# Modelled interface of a helical minibinder on an SCP domain from Haemonchus placei

## The covered surface

The target is an SCP domain-containing protein from the parasitic worm Haemonchus placei, and the chain used may be one domain of it. The binder, a small helical protein, covers a mostly greasy surface where target helices meet the edge of a β-sheet. Tryptophan, leucine and phenylalanine side chains form its center, and acidic and lysine side chains fringe it. All structures and affinity changes below are computer predictions; none was measured in an assay.

Target sequence: MYTNDLVWSDEWAKKALDWAKSPEYSENVDPDLVVAGRRLIDNASDKPVWKKILDVLEDQFDEAEAELESLPPGTVYGCSGYMGTRNTKDDYVTAVCLYEKQ

Starting binder sequence: MSLKEEILRFFKEYPKDEDDILVLLAALMLNARIIRRAHKSDEAKEKMKDIIKEIFKEFGLDDYMDEEEFDEFFEED

Computed backbone of the complex, before any changes:
């Protein structure tokens, strides 16, 4: 495990899902890095929904780029998220990745 | 259980619909791209791309993936 590859953890993915569903869950876990956010997508855009999701999440991950690039080899992580709707007019994307250094 | 099988199991158990699966796929792809040196060899790079492709296929989402665009996503600086 001497690459810069991160190691997927089903346990951290489940924690990321719980974190995404409930702000209070953050009190129950202690990750070394959190990349998390909720962003509105532009429903007026003609882009396919896949491209819209990718665009908004790209911003979220770009904000954490330096921390992500500095994670040591063998760091364990999991990601989760979902798309939601506010009053049928506003769609949003919630995504959470949690990381634990070894 | 292999890395691929573990990720696929999570994708089958927790997302509620296609949009959730797409959110997870986007997060996985962005995470992999931004981790500098995440693909230290062609072998490691291709393994992660293969896992992501397998997820697209497993859930019938091939329509969203232009293979050239997918490859270019992982070749960006």
């Amino acid at each position: 495990m001497y690459t810069n590859d991160l190691v997927w953890s089903d346990e951290w993915a489940k924690k990321a899902l719980d974190w995404a569903k409930s702000p209070e869950y953050s009190e129950n876990v202690d990750p070394d890095l959190v990349v998390a956010g909720r962003r509105l997508i532009d429903n007026a855009s003609d882009k396919p929904v896949w491209k819209k999701i990718l665009d908004v999440l790209e911003d979220q991950f770009d904000e954490a780029e330096a921390e992500l690039e500095s994670l040591p080899p063998g760091t364990v992580y999991g990601c989760s998220g979902y798309m939601g709707t506010r009053n049928t007019k506003d769609d949003y994307v919630t995504a959470v990745c949690l990381y634990e250094k070894q | 259980m292999s890395l691929k099988e573990e990720i696929l199991r999570f994708f089958k158990e927790y997302p509620k619909d296609e949009d959730d699966i797409l959110v997870l796929l986007a997060a996985l792809m962005l995470n992999a791209r931004i981790i500098r040196r995440a693909h230290k060899s062609d072998e490691a790079k291709e393994k992660m791309k293969d896992i992501i492709k397998e997820i697209f296929k497993e859930f019938g989402l091939d329509d969203y993936m232009d293979e050239e665009e997918f490859d270019e996503f992982f070749e960006e600086d």

In the starting model, the binder's helix 1 lay along target residues W8, D10, A13, K14 and L17. Its helix 2 crossed the center, reaching W50, I53, L54, F61 and the strand residues Y77 to V93. Helices 3 and 4 and the loops added contacts around W50, K51 and L54. Each candidate carried two swaps and was compared with the current lead, the best design up to that point.

## Helix 1 and the strand edge

The first candidate combined F10→L and D20→E. Binder F10, on helix 1, lay against target W8, A13, K14 and S80. D20, on helix 2, touched Y82 and hydrogen-bonded to the backbone of M83. Predicted affinity fell, and the starting design stayed the current lead. L10 kept only A13, while E20 kept Y82 but lost the backbone bond. Leucine has no aromatic ring to set against W8, which may have contributed, but the two swaps cannot be separated.

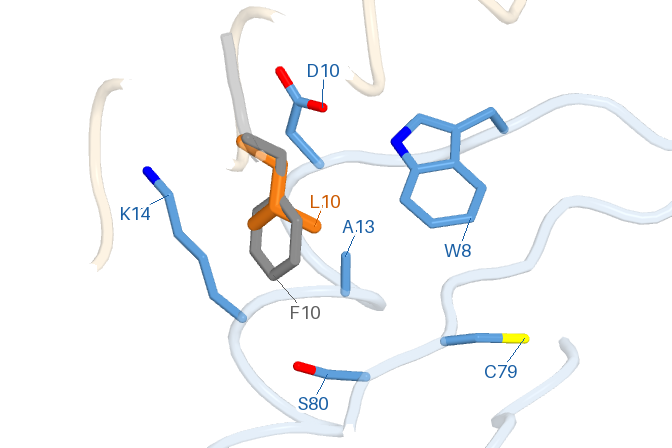
Close-up of F10→L with target residues W8, D10, A13, K14, C79 and S80; the old side chain is gray, the new one orange and the target blue. Only one of the repeated predictions is pictured each time, with dashes for its possible hydrogen bonds; the text counts only contacts that most of the models share.

F10→H was then paired with N31→W. N31, on helix 2, touched Y77 and hydrogen-bonded to Y77 and Y99 on the target strands. This time predicted affinity fell sharply, so the lead was unchanged. H10 still met W8 and A13 but lost K14 and S80. W31 spread over L6, L68, Y77 and Y99, and the whole binder shifted. The bulk of tryptophan at 31 probably helped force that shift, though H10 may share the blame.

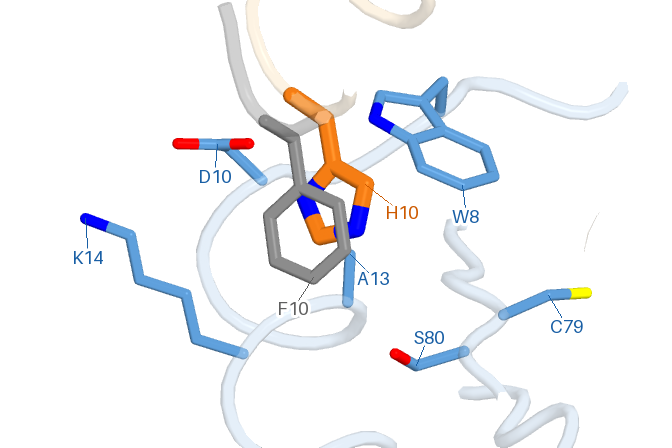
Close-up of F10→H with target residues W8, D10, A13, K14, C79 and S80.

## Helix 2 across the central patch

Another candidate joined D19→W to L30→A, both on helix 2. D19 touched M83, and L30 filled a greasy stretch formed by L54, L57, F61 and the edge of E58. The result was a plain drop in predicted affinity, and the lead stood. W19 gained ground, reaching V49, M83 and R86, but A30 touched only F61. The likeliest cost was the small alanine leaving that stretch poorly filled, although W19 cannot be cleared.

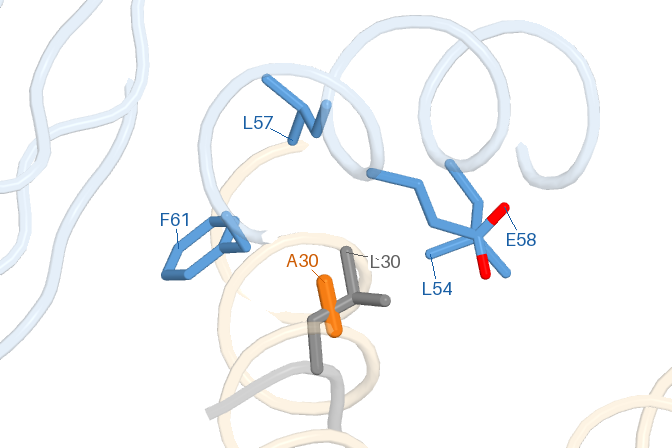
Close-up of L30→A with target residues L54, L57, E58 and F61.

D20→E returned, now with M29→F. M29, also on helix 2, rested on target W50. Predicted affinity again declined, and the lead did not change. E20 once more kept Y82 without the M83 backbone bond, while F29 moved from W50 to L54. Contacts on helix 1 thinned too: L3 came away from W8, and F10 from S80. The longer acid may fit the strand edge less well than aspartate, but M29→F clouds the comparison.

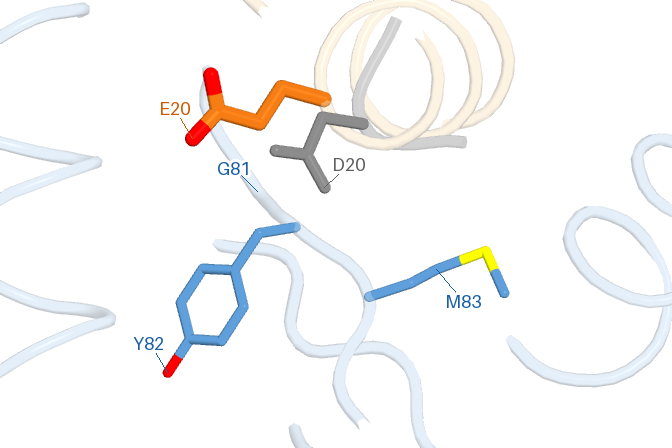
Close-up of D20→E with target residues G81, Y82 and M83.

Next came L25→E with E69→W. L25, on helix 2, lay against W50; E69, on helix 4, formed a salt bridge with K51. Predicted affinity dropped by a large margin, leaving the lead in place. The model gave no trustworthy placement for this variant, so its new contacts cannot be read. One swap set a charge beside a greasy tryptophan and the other removed a charge that matched a lysine; either could plausibly have hurt.

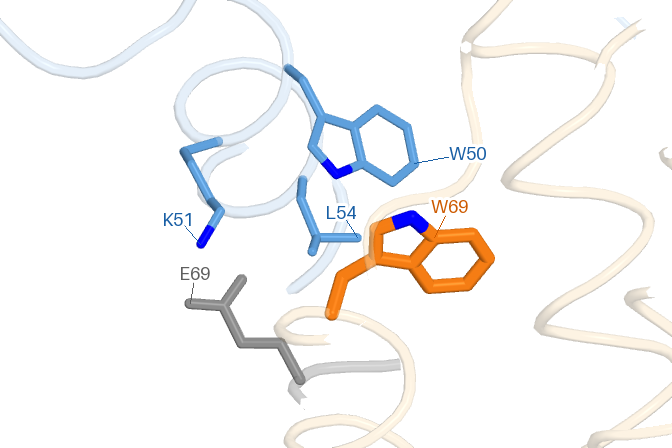
Close-up of E69→W, with the variant laid onto the earlier design's pose, and target residues W50, K51 and L54.

## The helix 1 tip and the outer face of helix 2

In the following candidate, L3→E changed the start of helix 1, where L3 rested on W8, and A32→Q changed a helix 2 position with no steady target contact. Predicted affinity rose, and this design became the current lead. E3 stayed against W8 and its side chain added a hydrogen bond to the W8 backbone. Q32 only grazed D5. The new polar bond is a reasonable explanation, though A32→Q was not tested apart from it.

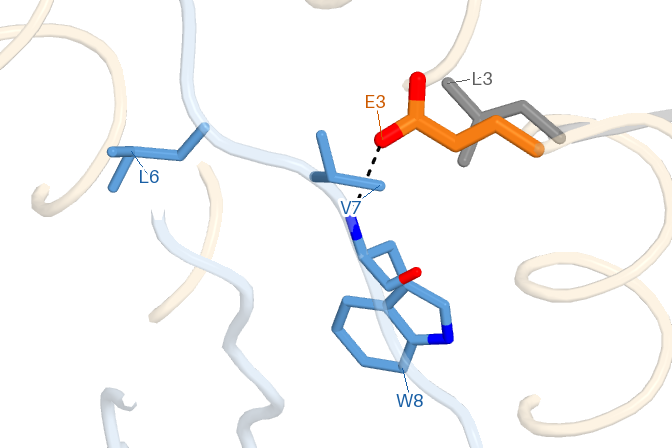
Close-up of L3→E with target residues L6, V7 and W8.

I34→Q was tried alongside M48→Q. I34, on helix 2, packed against F61, E65 and L68; M48, on helix 3, made only a faint contact with Y77. Predicted affinity was essentially unchanged, so the lead was kept. Q34 held on to E65 and L68 and hydrogen-bonded to the F61 backbone, while Q48 touched N4. Elsewhere, L28 left W8 and the salt bridge between R37 and E65 was lost. Gains and losses may simply have balanced.

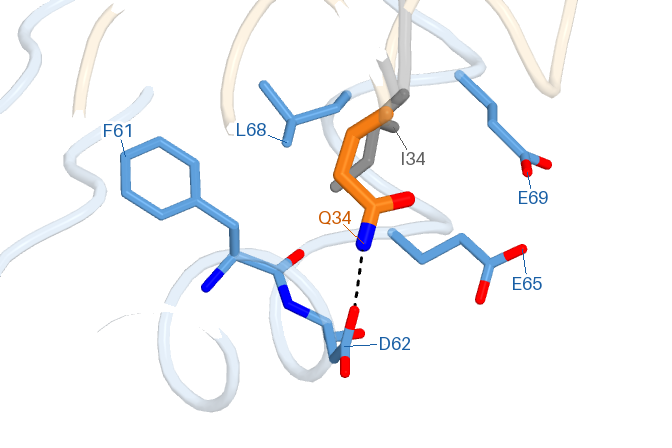
Close-up of I34→Q with target residues F61, D62, E65, L68 and E69.

A further candidate carried R9→H and H39→E. R9, on helix 1, formed a salt bridge with D10. H39, in the loop after helix 2, touched N4 and P73 and hydrogen-bonded to the N4 backbone. Predicted affinity barely moved, and the lead remained. H9 only brushed D10, and E39 only brushed N4 and D5. Losing these contacts at no clear cost suggests that they added little, unless one swap offset the other.

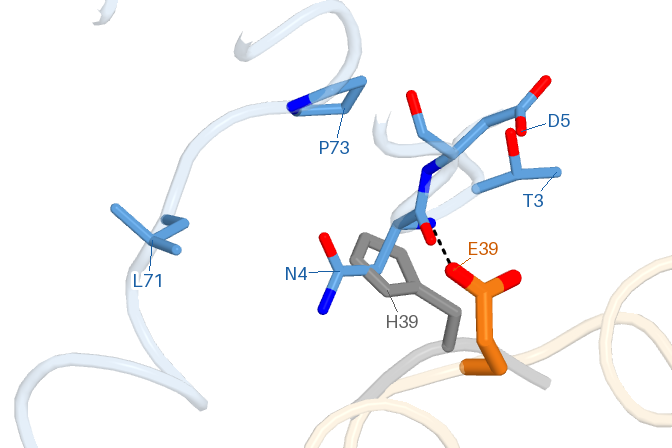
Close-up of H39→E with target residues T3, N4, D5, L71 and P73.

A27→H and I34→T both fell on helix 2. A27 sat against F61, and I34 against F61, E65 and L68. Predicted affinity went down, and the lead was retained. H27 turned toward the strands, meeting C79, S80, A95 and C97, and T34 kept only L68. Both positions therefore lost F61. Histidine is much larger than alanine and threonine less greasy than isoleucine, so either may have weakened the fit.

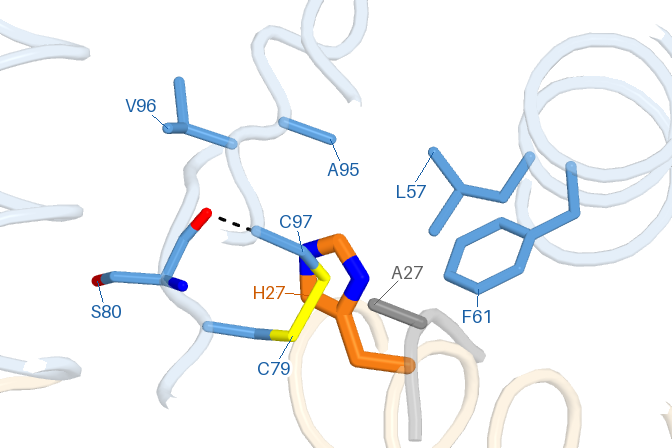
Close-up of A27→H with target residues L57, F61, C79, S80, A95, V96 and C97.

Position 9 changed again in R9→Y, joined by L28→R. R9 still paired with D10, and L28, on helix 2, lay against W8. The model predicted weaker binding, and the lead carried over. Y9 barely met D10. R28 hydrogen-bonded to Y77 but gave up W8, and E3 lost its bond to the W8 backbone. Trading a greasy side chain for a charged one beside W8 is a likely part of the cost, with Y9 an unresolved second factor.

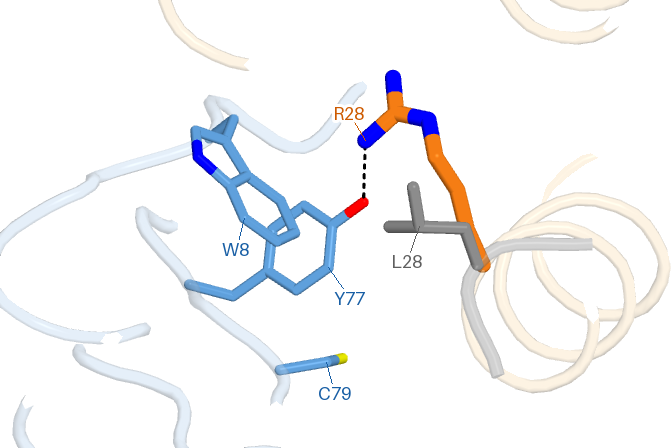
Close-up of L28→R with target residues W8, Y77 and C79.

I34→L came with R37→W, also on helix 2, where R37 formed a salt bridge with E65. Predicted affinity held level, and the lead stayed put. L34 kept F61, E65 and L68, as expected from a side chain of similar size and greasiness. W37 lost the salt bridge but rested on E69.

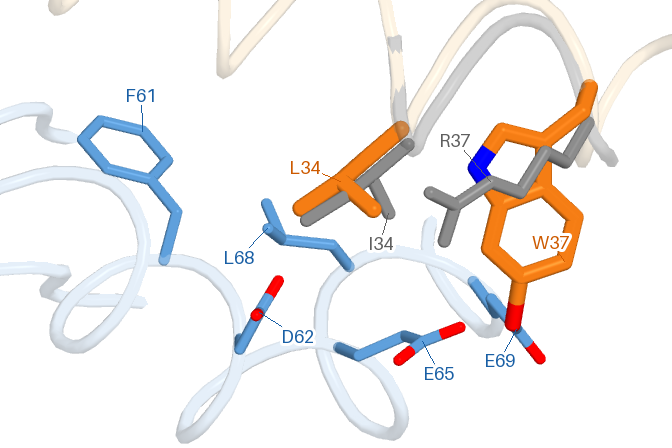
Close-up of I34→L and R37→W with target residues F61, D62, E65, L68 and E69.

## Back to the center, then the D5–L71 rim

Acid came back to position 25 as L25→D, together with A27→G. L25 touched W50, and A27 touched F61. Predicted affinity collapsed, and the lead was not replaced. D25 only skimmed S80, G27 had no steady contact, and the binder shifted, with A26 also leaving W50. An acid is poorly suited to this greasy center, which probably mattered, but glycine can loosen a helix and may have added to the damage.

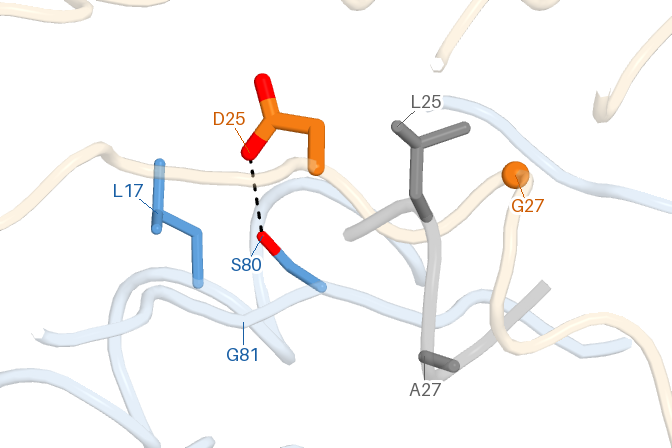
Close-up of L25→D and A27→G, with the old binder laid onto the new pose, and target residues L17, S80 and G81.

I35→L and R37→A followed. I35, on the outer side of helix 2, touched L6, while R37 paired with E65. Predicted affinity stayed about where it was, as did the lead. L35 reached L68 as well as L6, and A37 touched nothing steadily. The salt bridge at 37 was again lost without a clear penalty, though the leucine may have compensated.

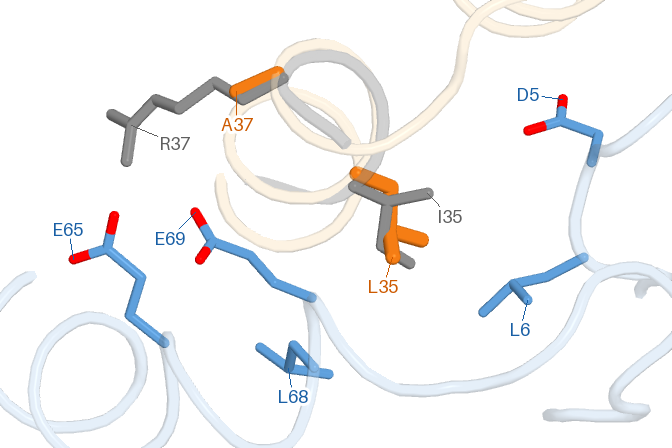
Close-up of I35→L and R37→A with target residues D5, L6, E65, L68 and E69.

Position 35 changed once more in I35→R, paired with E76→K near the binder's C-terminus, where E76 had no steady target contact. Predicted affinity improved, and this candidate became the current lead. R35 formed a salt bridge with D5, touched L6 and L71, and hydrogen-bonded through its side chain to the backbone of L68, E69 and L71. K76 came only lightly near E58. A long, positive side chain suits this acidic, polar rim, which makes R35 the likelier source of the gain.

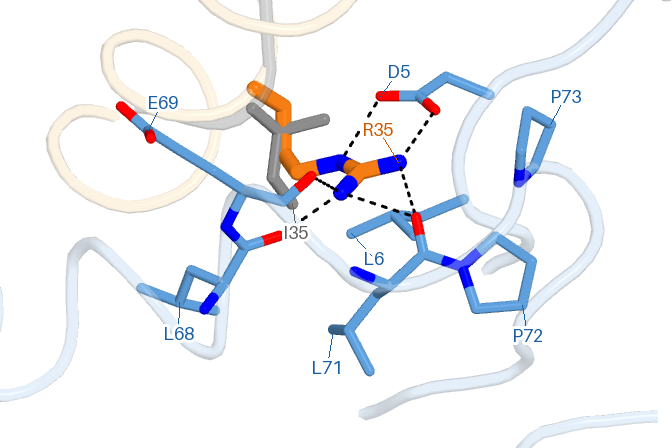
Close-up of I35→R with target residues D5, L6, L68, E69, L71, P72 and P73.

## Position 19 and the W50 surround

D19→I was combined with A38→V. D19 touched M83, and A38, at the end of helix 2, touched E69. Predicted affinity increased, and the design was carried forward as the lead. Both new side chains kept the same neighbors. Isoleucine is a better chemical match than aspartate for greasy M83, a plausible reason for the gain, but V38 may have contributed.

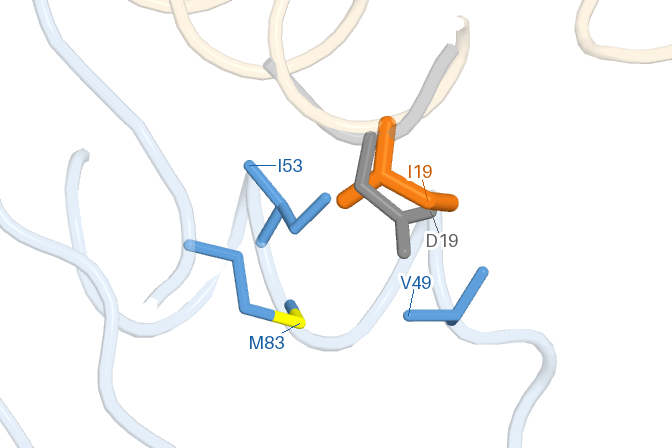
Close-up of D19→I with target residues V49, I53 and M83.

L22→F and I34→T were introduced together. L22, on helix 2, rested on W50, and I34 on F61, E65 and L68. A steep loss of predicted affinity followed, and the lead was untouched. F22 still met W50, but A26, M29 and F56 all came away from it, and T34 lost F61. The larger ring at 22 may have crowded its neighbors, while threonine offered less grease to F61.

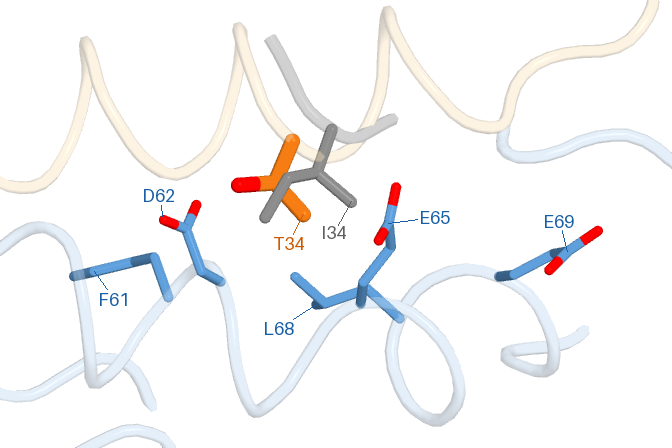
Close-up of I34→T with target residues F61, D62, E65, L68 and E69.

S2→M and F73→I sat near opposite ends of the binder. S2 had no steady target contact; F73, on helix 4, lay against L54. Predicted affinity fell, so the lead was kept. M2 also found no partner, and I73 still touched L54. Y64 moved from W50 to V49. These contacts don't fully explain the loss, though isoleucine lacks the breadth of phenylalanine's ring.

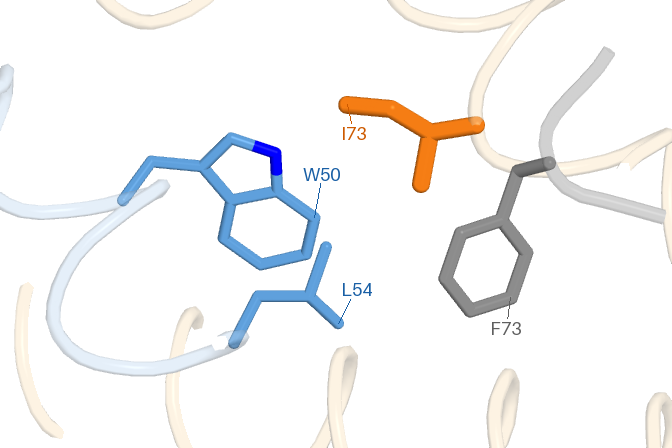
Close-up of F73→I with target residues W50 and L54.

The swap I19→E was made with Q32→G. I19 touched M83, and Q32 by now had no steady contact. Predicted affinity fell heavily, and the lead held. E19 remained beside M83, and G32 only grazed N4. A charge against greasy M83 is a likely problem, but glycine within helix 2 may also have been harmful.

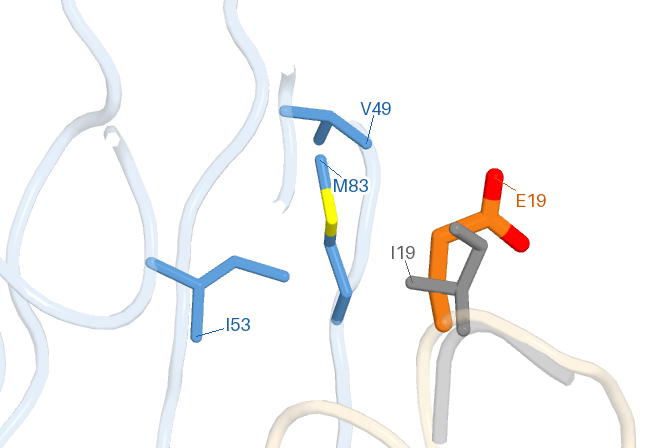
Close-up of I19→E with target residues V49, I53 and M83.

V23→E and R37→I were again helix 2 swaps. V23 nestled among I53, G81, Y82 and V93, and R37 formed salt bridges with E65 and E69. Predicted affinity dropped severely, and the lead was unchanged. With no reliable placement for the variant, its contacts can't be described. An acid in the greasy site of V23 is the likelier fault, since other swaps at 37 had come without clear loss.

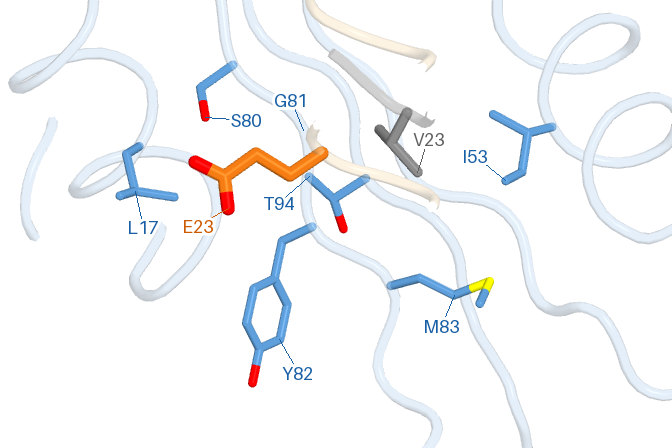
Close-up of V23→E with target residues L17, I53, S80, G81, Y82, M83 and T94.

## The final design

The best design was therefore the lead carrying L3→E, A32→Q, I35→R, E76→K, D19→I and A38→V. Its predicted affinity was far higher than that of the starting design, and its modelled interface was confident.

Final binder sequence: MSEKEEILRFFKEYPKDEIDILVLLAALMLNQRIRRRVHKSDEAKEKMKDIIKEIFKEFGLDDYMDEEEFDEFFEKD

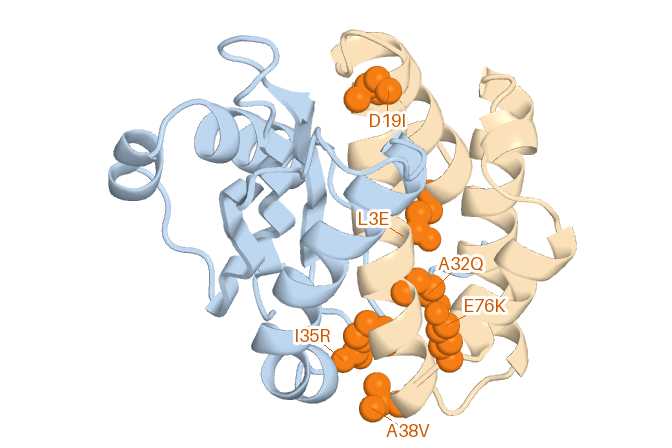
The whole final complex, with the target pale blue, the binder pale orange and the side chains that differ from the start shown as orange spheres.

## What this target wants from a binder

The predictions favor a greasy helix 2 over the target's center. Leucine at 22 and 25, valine at 23 and leucine at 30 suit the surface around W50, I53, L54 and F61. Acids at 23 and 25 came with large predicted losses and are best avoided. Small alanine at 27 looks preferable to histidine or glycine, though neither was tested alone.

Phenylalanine at 10 is the safest choice beside W8 and A13, and leucine at 28 also suits W8. At the strand edge, the predictions favor keeping D20, with its bond to the M83 backbone, and a greasy isoleucine at 19 rather than an acid. Tryptophan at 19 remains unresolved, because it came with L30→A.

Polar groups appear most useful at the rim, where they can meet the target's backbone or an opposite charge: glutamate at 3 near W8, and arginine at 35 near D5 and L71. Position 34 seems to accept leucine or glutamine, while threonine accompanied losses both times. The salt bridges from 9 and 37 look less critical, since some swaps that removed them left predicted affinity level. Because every candidate paired two swaps, these are preferences to test one at a time, not settled rules.